# Fitting an antibody Fv to a basic patch on a DUF503 protein

Arginine and lysine are awkward side chains to bind: their charged ends must trade water for suitable partners, while their long stems offer nonpolar surface. The site on this DUF503 domain-containing protein from the Terrabacteria group held several of them, mixed with a few acidic and hydrophobic residues.

Target: MVETTVRAIVGLLSVDLFISDALTLKDRRRVVKSLLDRLANRHNVAVADLGPDRANQATLAVTTVANEESHVHRVLDAALRLIKSEPRAVCESSSIEII

Starting Fv: VH: EVQLVQSGAEVKKPGASVKVSCKASGYTFTNYNIYWVRQAPGQGLEWIGEIDPEYSSTNFNEKFKSRATLTVDTSTSTAYLELSSLRSEDTAVYYCARAFGKSYWGQGTLVTVSS VL: DIQMTQSPSSLSASVGDRVTITCKASQNIYDYLAWFQQKPGKAPKGLIYSADTLESGVPSRFSGSGSGTDFTLTISSLQPEDFATYYCQQFYDDPYTFGQGTKVEIK

Predicted structure:
């Protein structure tokens, strides 16, 4: 039997986006869905679109869990870097917190 | 006006290192990734890697990962590429670019590696 | 790595011709594709991002289309200043690879 301390450390990345050329909710949906799919396909994260229901705005949540805080930060830093590569949206603010 | 201005041409011997600078102006430096591309004479474009200046979070093409270092100095809004253990096949023009959307490119830096 | 294959590798066309360049991705990249123009001795210049969105200041004779794996850049009426090499780049997944380029010669 190996003695270990088991810890679950959860991180939350919150991002506010401005979707510069979105005129309709359909335009917004195209950008947000594409970005969330890309995030989930490339990283071990769960993702959510938090609204609002406005064409040019989105708040996204990205979470991950690991047994070390440094690993949580590394994953969320990579997710944020991916979000900042999205050509149709500008990241206006971001925050990473350990829950 | 967004501008990326790179350091001047370099001549290096095999085995040396080179450090290319890319000074950004006209926008909030930490809001956008900077990526690096090179182009060997007569050849196409090759992506090297990128950096998020806010957290110094980096990502590399595996081909360069062991030899390339990307850094930033946010106080001067300047990004740096360092490539070590240079070979003759590293002779190329090196470009910095602001992450995707309307694209902004540096003027390029020729690095020549010859014995 | 996602491979990007451009066709043709080179072409010659006359001023006023319609020119079509294609780019194929080795896997689904949705609409994460950009087109660039590069003239000899100059840095690349962005033309189109997100497959079909024209960058500001780019002439309206340039257009892009496609999604998934098959993408097209069209120049509706070729001008003398359009002599250049054109590259596609995917930015769906790292490394963000380029196509091999298409050289357009005015003739």
């Amino acid at each position: 039997m190996v003695e270990t301390t088991v810890r679950a450390i959860v991180g939350l990345l919150s991002v506010d986006l401005f979707i510069s050329d979105a005129l309709t909710l359909k335009d917004r949906r195209r950008v947000v869905k594409s970005l969330l799919d890309r995030l989930a396909n490339r990283h071990n994260v769960a993702v959510a679109d938090l609204g609002p229901d406005r064409a040019n705005q989105a708040t996204l949540a990205v979470t991950t869990v690991a047994n070390e805080e440094s690993h949580v930060h590394r994953v969320l830093d990579a997710a944020l870097r991916l979000i900042k590569s999205e050509p149709r949206a500008v990241c206006e603010s971001s925050s990473i917190e350990i829950i | 006006e967004v501008q990326l201005v790179q350091s001047g041409a370099e001549v290096k011997k095999p085995g040396a290192s080179v450090k290319v600078s890319c000074k950004a102006s006209g926008y909030t430096f930490t809001n956008y990734n900077i990526y690096w591309v090179r182009q060997a004479p007569g050849q196409g474009l090759e992506w090297i890697g990128e950096i998020d200046p806010e957290y110094s979070s980096t990502n590399f093409n595996e081909k360069f990962k062991s030899r390339a270092t990307l850094t930033v100095d946010t106080s001067t809004s300047t990004a740096y590429l360092e490539l070590s253990s240079l070979r003759s096949e590293d002779t190329a023009v090196y470009y910095c670019a602001r992450a995707f959307g309307k694209s902004y490119w540096g003027q390029g830096t020729l690095v020549t590696v010859s014995s | 790595d996602i491979q990007m294959t451009q066709s043709p590798s080179s072409l010659s066309a006359s001023v006023g011709d319609r020119v079509t360049i294609t780019c194929k991705a080795s896997q689904n990249i949705y609409d994460y594709l950009a087109w660039f123009q590069q003239k000899p001795g100059k840095a690349p210049k962005g033309l189109i991002y997100s497959a079909d969105t024209l960058e500001s200041g780019v002439p309206s004779r340039f257009s892009g289309s496609g999604s998934g794996t098959d993408f097209t850049l069209t120049i509706s009426s070729l001008q003398p200043e359009d002599f250049a090499t054109y590259y596609c780049q995917q930015f769906y997944d790292d490394p963000y690879t380029f196509g091999q380029g298409t050289k357009v010669e005015i003739k």

All structures and binding outcomes here were computed, and none was measured. Numbering runs sequentially along each chain. Binder residues are marked VH or VL, and unmarked residues are the target's.

Initially, VH CDR-H2 faced helical Arg81 and Lys84, while the VL loops met Arg38, Arg42 and the Glu86–Arg88 loop. Each mutant was built on, and compared with, the best design so far.

## VH threonine 58 to lysine

Computed binding stayed about level, and the substitution was dropped. Both side chains only grazed Arg81. VH Glu50 gained a salt bridge to Arg81, while VL Asp31 lost one to Arg30.

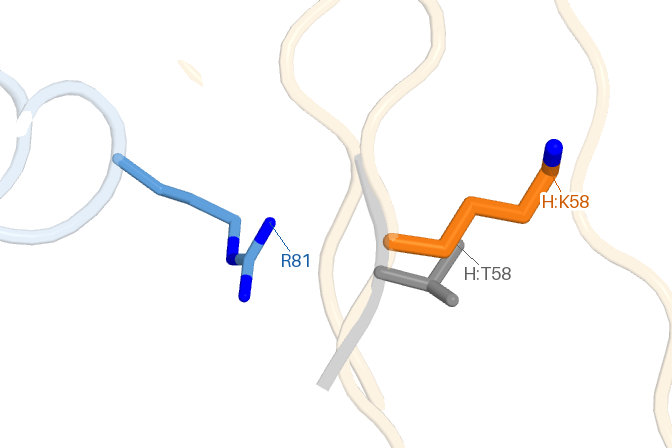
VH threonine 58 to lysine beside Arg81, with the old side chain gray, the new one orange and target residues blue. Dashes in these pictures mark polar contacts in a single prediction; the text counts only contacts that most of the models share.

## VH phenylalanine 100 to glutamine

This mutant was predicted to bind about as well and was not kept. In CDR-H3, the ring had rested on Pro87; the amide instead hydrogen-bonded to the backbone of Lys84, Glu86 and Ala89. Polar contacts apparently could stand in for nonpolar packing here.

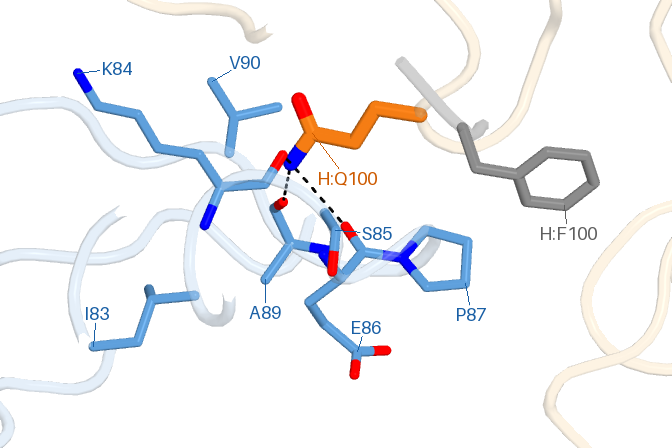
VH phenylalanine 100 to glutamine, with the target stretch from Ile83 to Val90.

## VH glutamate 50 to serine and VL tyrosine 92 to leucine

Computed binding fell sharply, and no reliable complex emerged. VH Glu50 had lain against Arg81, and VL Tyr92 had packed against Arg38 and hydrogen-bonded to it through its backbone. Losing either the acid or the ring could have been responsible.

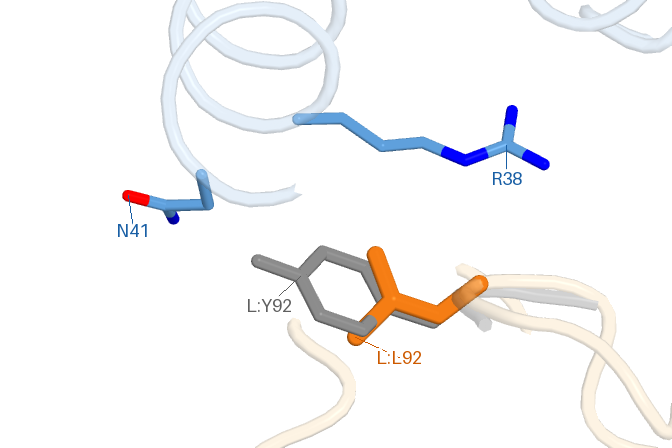
VL tyrosine 92 to leucine, overlaid on the earlier pose near Arg38 and Asn41.

## VH aspartate 52 to asparagine

The mutant was predicted to bind far worse, with its placement left uncertain. VH Asp52 had formed a salt bridge with Lys84. Asparagine has nearly the same shape, which suggested that the charge mattered.

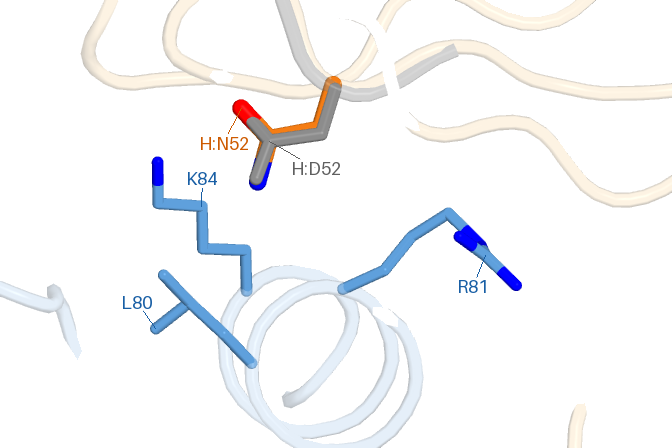
VH aspartate 52 to asparagine, overlaid on the earlier pose near Leu80, Arg81 and Lys84.

## VL tyrosine 30 to aspartate

Computed binding went up, making this the best design so far. The CDR-L1 tyrosine had only brushed Asn41, and the aspartate found no lasting partner. Elsewhere, VH Tyr55 gained packing on Asp77 and Ile96, and VL Tyr32 a hydrogen bond to Arg38, while a few other polar contacts disappeared. Extra negative charge may have suited the basic surface, but no direct contact explained the gain.

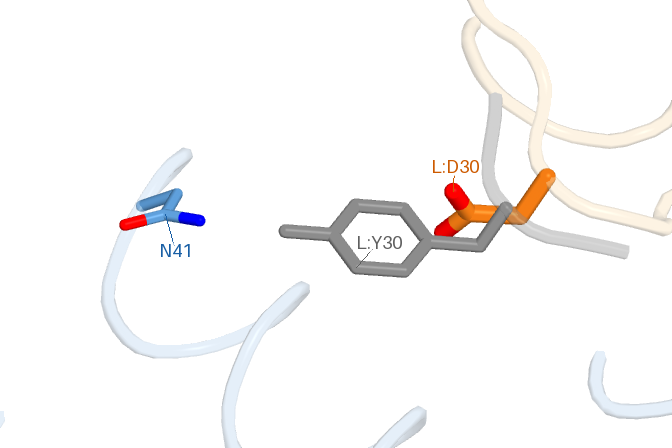
VL tyrosine 30 to aspartate beside Asn41.

## VH glutamate 50 to tyrosine

Predicted binding dropped steeply, leaving no dependable pose. In the best design so far, VH Glu50 had a salt bridge with Arg81. Both mutants lacking this acid fared badly, one with a smaller replacement and one with a larger, consistent with a need for its charge.

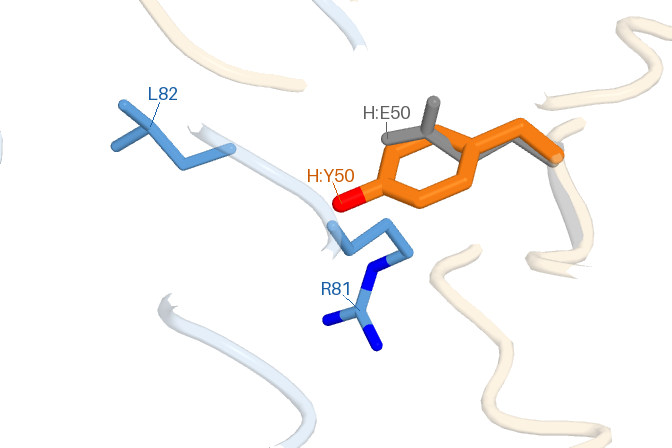
VH glutamate 50 to tyrosine, overlaid on the earlier pose near Arg81 and Leu82.

## VH phenylalanine 100 to histidine and VL tyrosine 32 to methionine

Together these were predicted to bind worse. VH His100 kept packing on Pro87 and added hydrogen bonds to the target backbone. VL Tyr32 had hydrogen-bonded to Ser34, Arg38, Glu86 and Arg88, whereas methionine merely packed on Arg38. That lost network was the likelier cause, although neither substitution was tested alone.

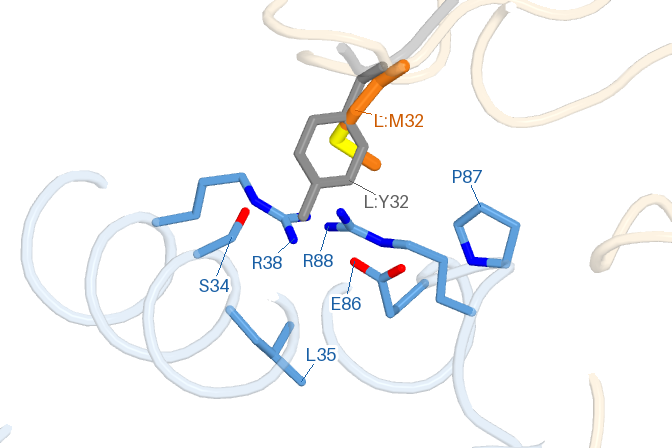
VL tyrosine 32 to methionine among Ser34, Arg38, Glu86, Pro87 and Arg88.

## VH serine 57 to glycine

Computed binding went down a long way, and the Fv had no convincing placement. The serine had touched Asp77 and hydrogen-bonded to Arg81. Glycine removed the hydroxyl and may also have loosened CDR-H2.

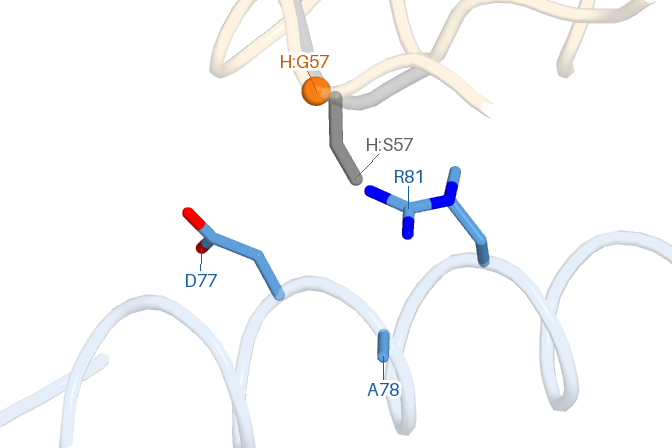
VH serine 57 to glycine near Asp77, Ala78 and Arg81.

## VH glutamate 54 to proline

This mutant was predicted to bind much worse. The glutamate had formed a salt bridge with Lys84 and a hydrogen bond to Ser94; proline hardly reached Lys84. Neighboring VH Tyr55 also lost its packing on Asp77 and Ile96, so proline may have distorted the loop besides removing a charge.

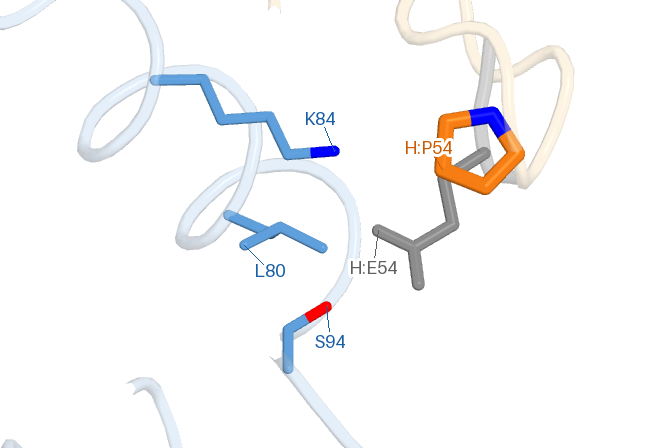
VH glutamate 54 to proline near Leu80, Lys84 and Ser94.

## VL threonine 53 to lysine

Little changed in computed binding, and threonine stayed. It had made only glancing contact with Asp21. The lysine sat near the like charge of Arg30, seemingly too peripheral for repulsion to matter.

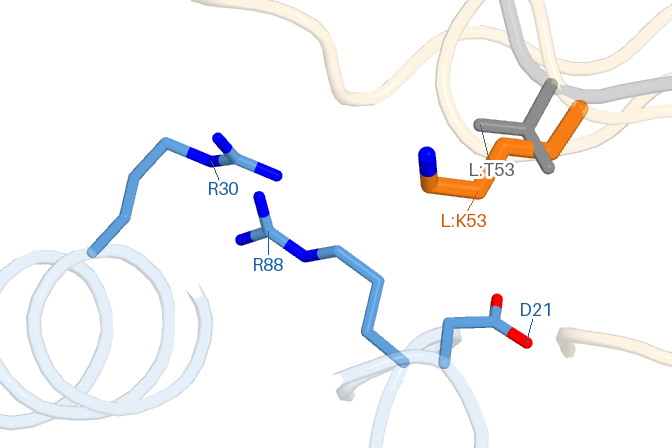
VL threonine 53 to lysine near Asp21, Arg30 and Arg88.

## VH threonine 58 to valine and VH phenylalanine 100 to isoleucine

The pair left predicted binding essentially unchanged and was set aside. VH Val58 preserved a hydrogen bond to Arg81, which came from the backbone and needed no hydroxyl. VH Ile100 packed on Ser85 and Val90 rather than Ser85 and Pro87, again suggesting a tolerant position.

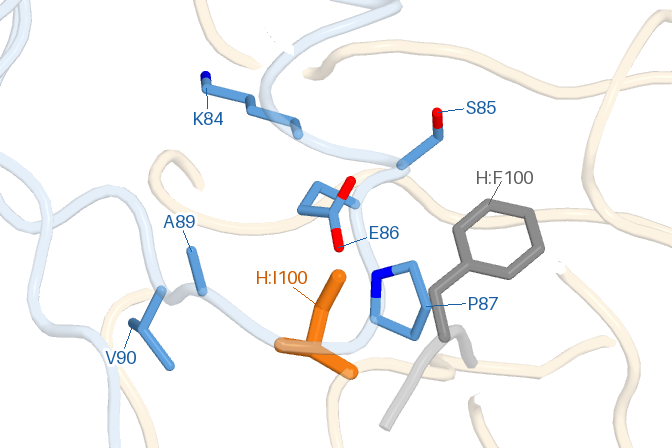
VH phenylalanine 100 to isoleucine near Ser85, Pro87 and Val90, with the old binder overlaid on the new pose.

## VH tyrosine 55 to arginine

Arginine was predicted to bind better and was carried forward. The tyrosine had packed on Asp77, Leu80 and Ile96. Arginine retained the first two contacts and added a salt bridge to Asp77 and a hydrogen bond to His73. Its stem apparently did much of the ring's work, while its charge matched an acidic spot on an otherwise basic site.

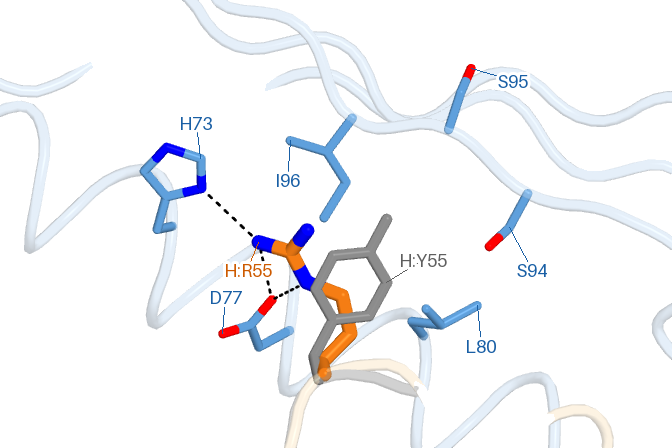
VH tyrosine 55 to arginine near His73, Asp77, Leu80 and Ile96.

## VH glycine 101 to leucine and VL tyrosine 32 to aspartate

Computed binding went down heavily, and the pose shifted. VH Leu101 packed on Pro87, which glycine had scarcely met, but VL Asp32 kept none of the tyrosine's contacts, and CDR-H2 lost packing on Asp77 and Arg81. Aspartate was probably too short to replace the ring and hydroxyl, though the leucine's bulk may also have displaced the Fv.

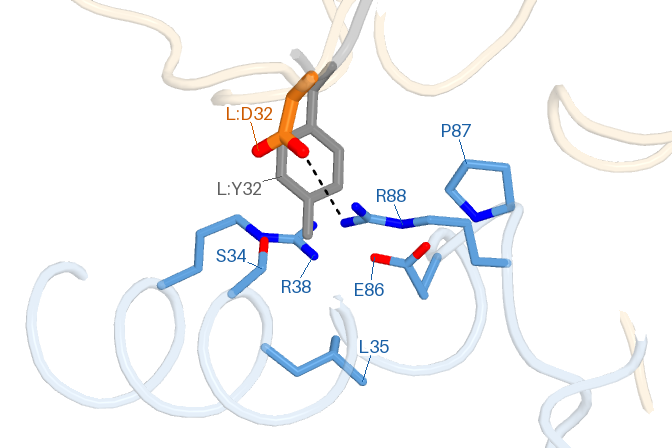
VL tyrosine 32 to aspartate among Ser34, Arg38, Glu86, Pro87 and Arg88.

## VH asparagine 31 to valine and VL serine 50 to methionine

This combination was predicted to bind better and became the best design so far. VH Val31, like the asparagine, only skimmed Lys84 and Cys91. VL Met50 packed on Pro87 and Arg88, which serine had hardly contacted. VH Arg55 gained packing on Ile96, while VL Asp31 lost its salt bridge to Arg88. The methionine's nonpolar contact was a plausible cause, but the two substitutions were never separated.

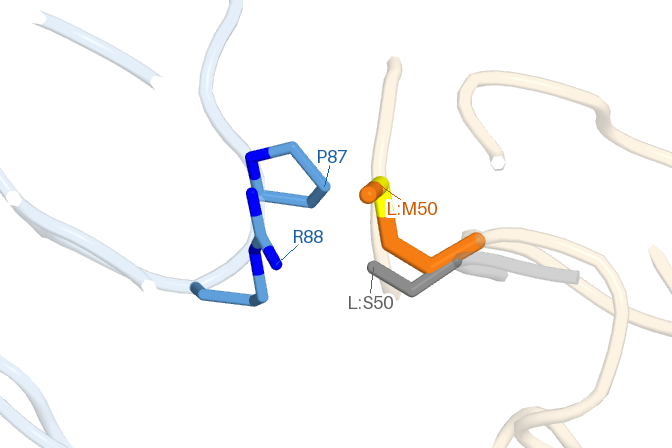
VL serine 50 to methionine beside Pro87 and Arg88.

## VH aspartate 52 to leucine

Computed binding went down. Leucine packed on Leu80, Arg81 and Lys84 but gave up the salt bridge to Lys84. Both neutral replacements had now done worse, pointing to the charge; leucine's extra packing may have softened the loss, although the backgrounds differed.

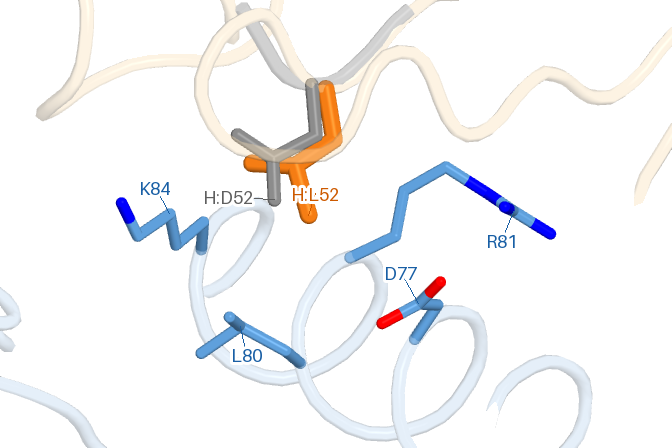
VH aspartate 52 to leucine near Asp77, Leu80, Arg81 and Lys84.

## VL tyrosine 92 to arginine

Predicted binding held roughly steady, so tyrosine remained. The ring had by now settled on Arg42; arginine packed on Arg38 and hydrogen-bonded to it through its backbone. The salt bridge to Arg42 passed from VL Asp93 to VL Asp94. This tolerance hinted that VH Glu50 had been the costlier loss in the earlier double mutant.

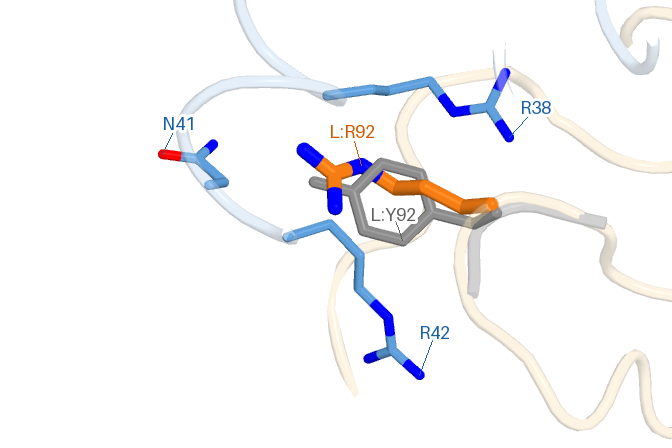
VL tyrosine 92 to arginine near Arg38, Asn41 and Arg42.

## VL tyrosine 96 to lysine

The mutant was predicted to bind much as before and was not adopted. The tyrosine lay only loosely against Arg38 and Ser85, and lysine made no persistent contact, so there was apparently little to lose.

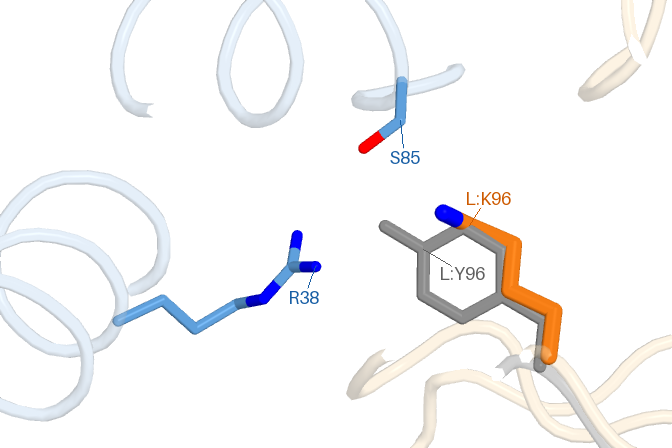
VL tyrosine 96 to lysine near Arg38 and Ser85.

## The resulting design and what the target wanted

The best design overall carried VL tyrosine 30 to aspartate, VH tyrosine 55 to arginine, VH asparagine 31 to valine and VL serine 50 to methionine. It was predicted to bind far better than the start, with a confidently modelled interface.

Final Fv: VH: EVQLVQSGAEVKKPGASVKVSCKASGYTFTVYNIYWVRQAPGQGLEWIGEIDPERSSTNFNEKFKSRATLTVDTSTSTAYLELSSLRSEDTAVYYCARAFGKSYWGQGTLVTVSS VL: DIQMTQSPSSLSASVGDRVTITCKASQNIDDYLAWFQQKPGKAPKGLIYMADTLESGVPSRFSGSGSGTDFTLTISSLQPEDFATYYCQQFYDDPYTFGQGTKVEIK

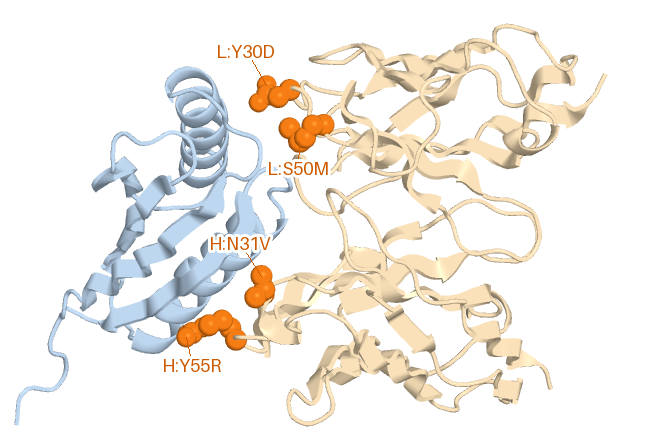
The whole final complex, with the target pale blue, the binder pale orange and side chains that differ from the start as orange spheres.

The predictions favored a CDR-H2 closely matched to the target helix: acids at VH 50, 52 and 54 facing Arg81 and Lys84, a hydroxyl at VH 57 for Arg81, and arginine at VH 55 for Asp77. On the other side they favored tyrosine at VL 32, linking Ser34, Arg38, Glu86 and Arg88, and an acid at VL 30. Methionine at VL 50 over Pro87 and Arg88 was supported only together with valine at VH 31.

VH 58 and 100 and VL 53, 92 and 96 accepted substitutions without a predicted gain. The changes to avoid were neutralizing the CDR-H2 acids, placing proline at VH 54 or glycine at VH 57, and probably giving up VL Tyr32.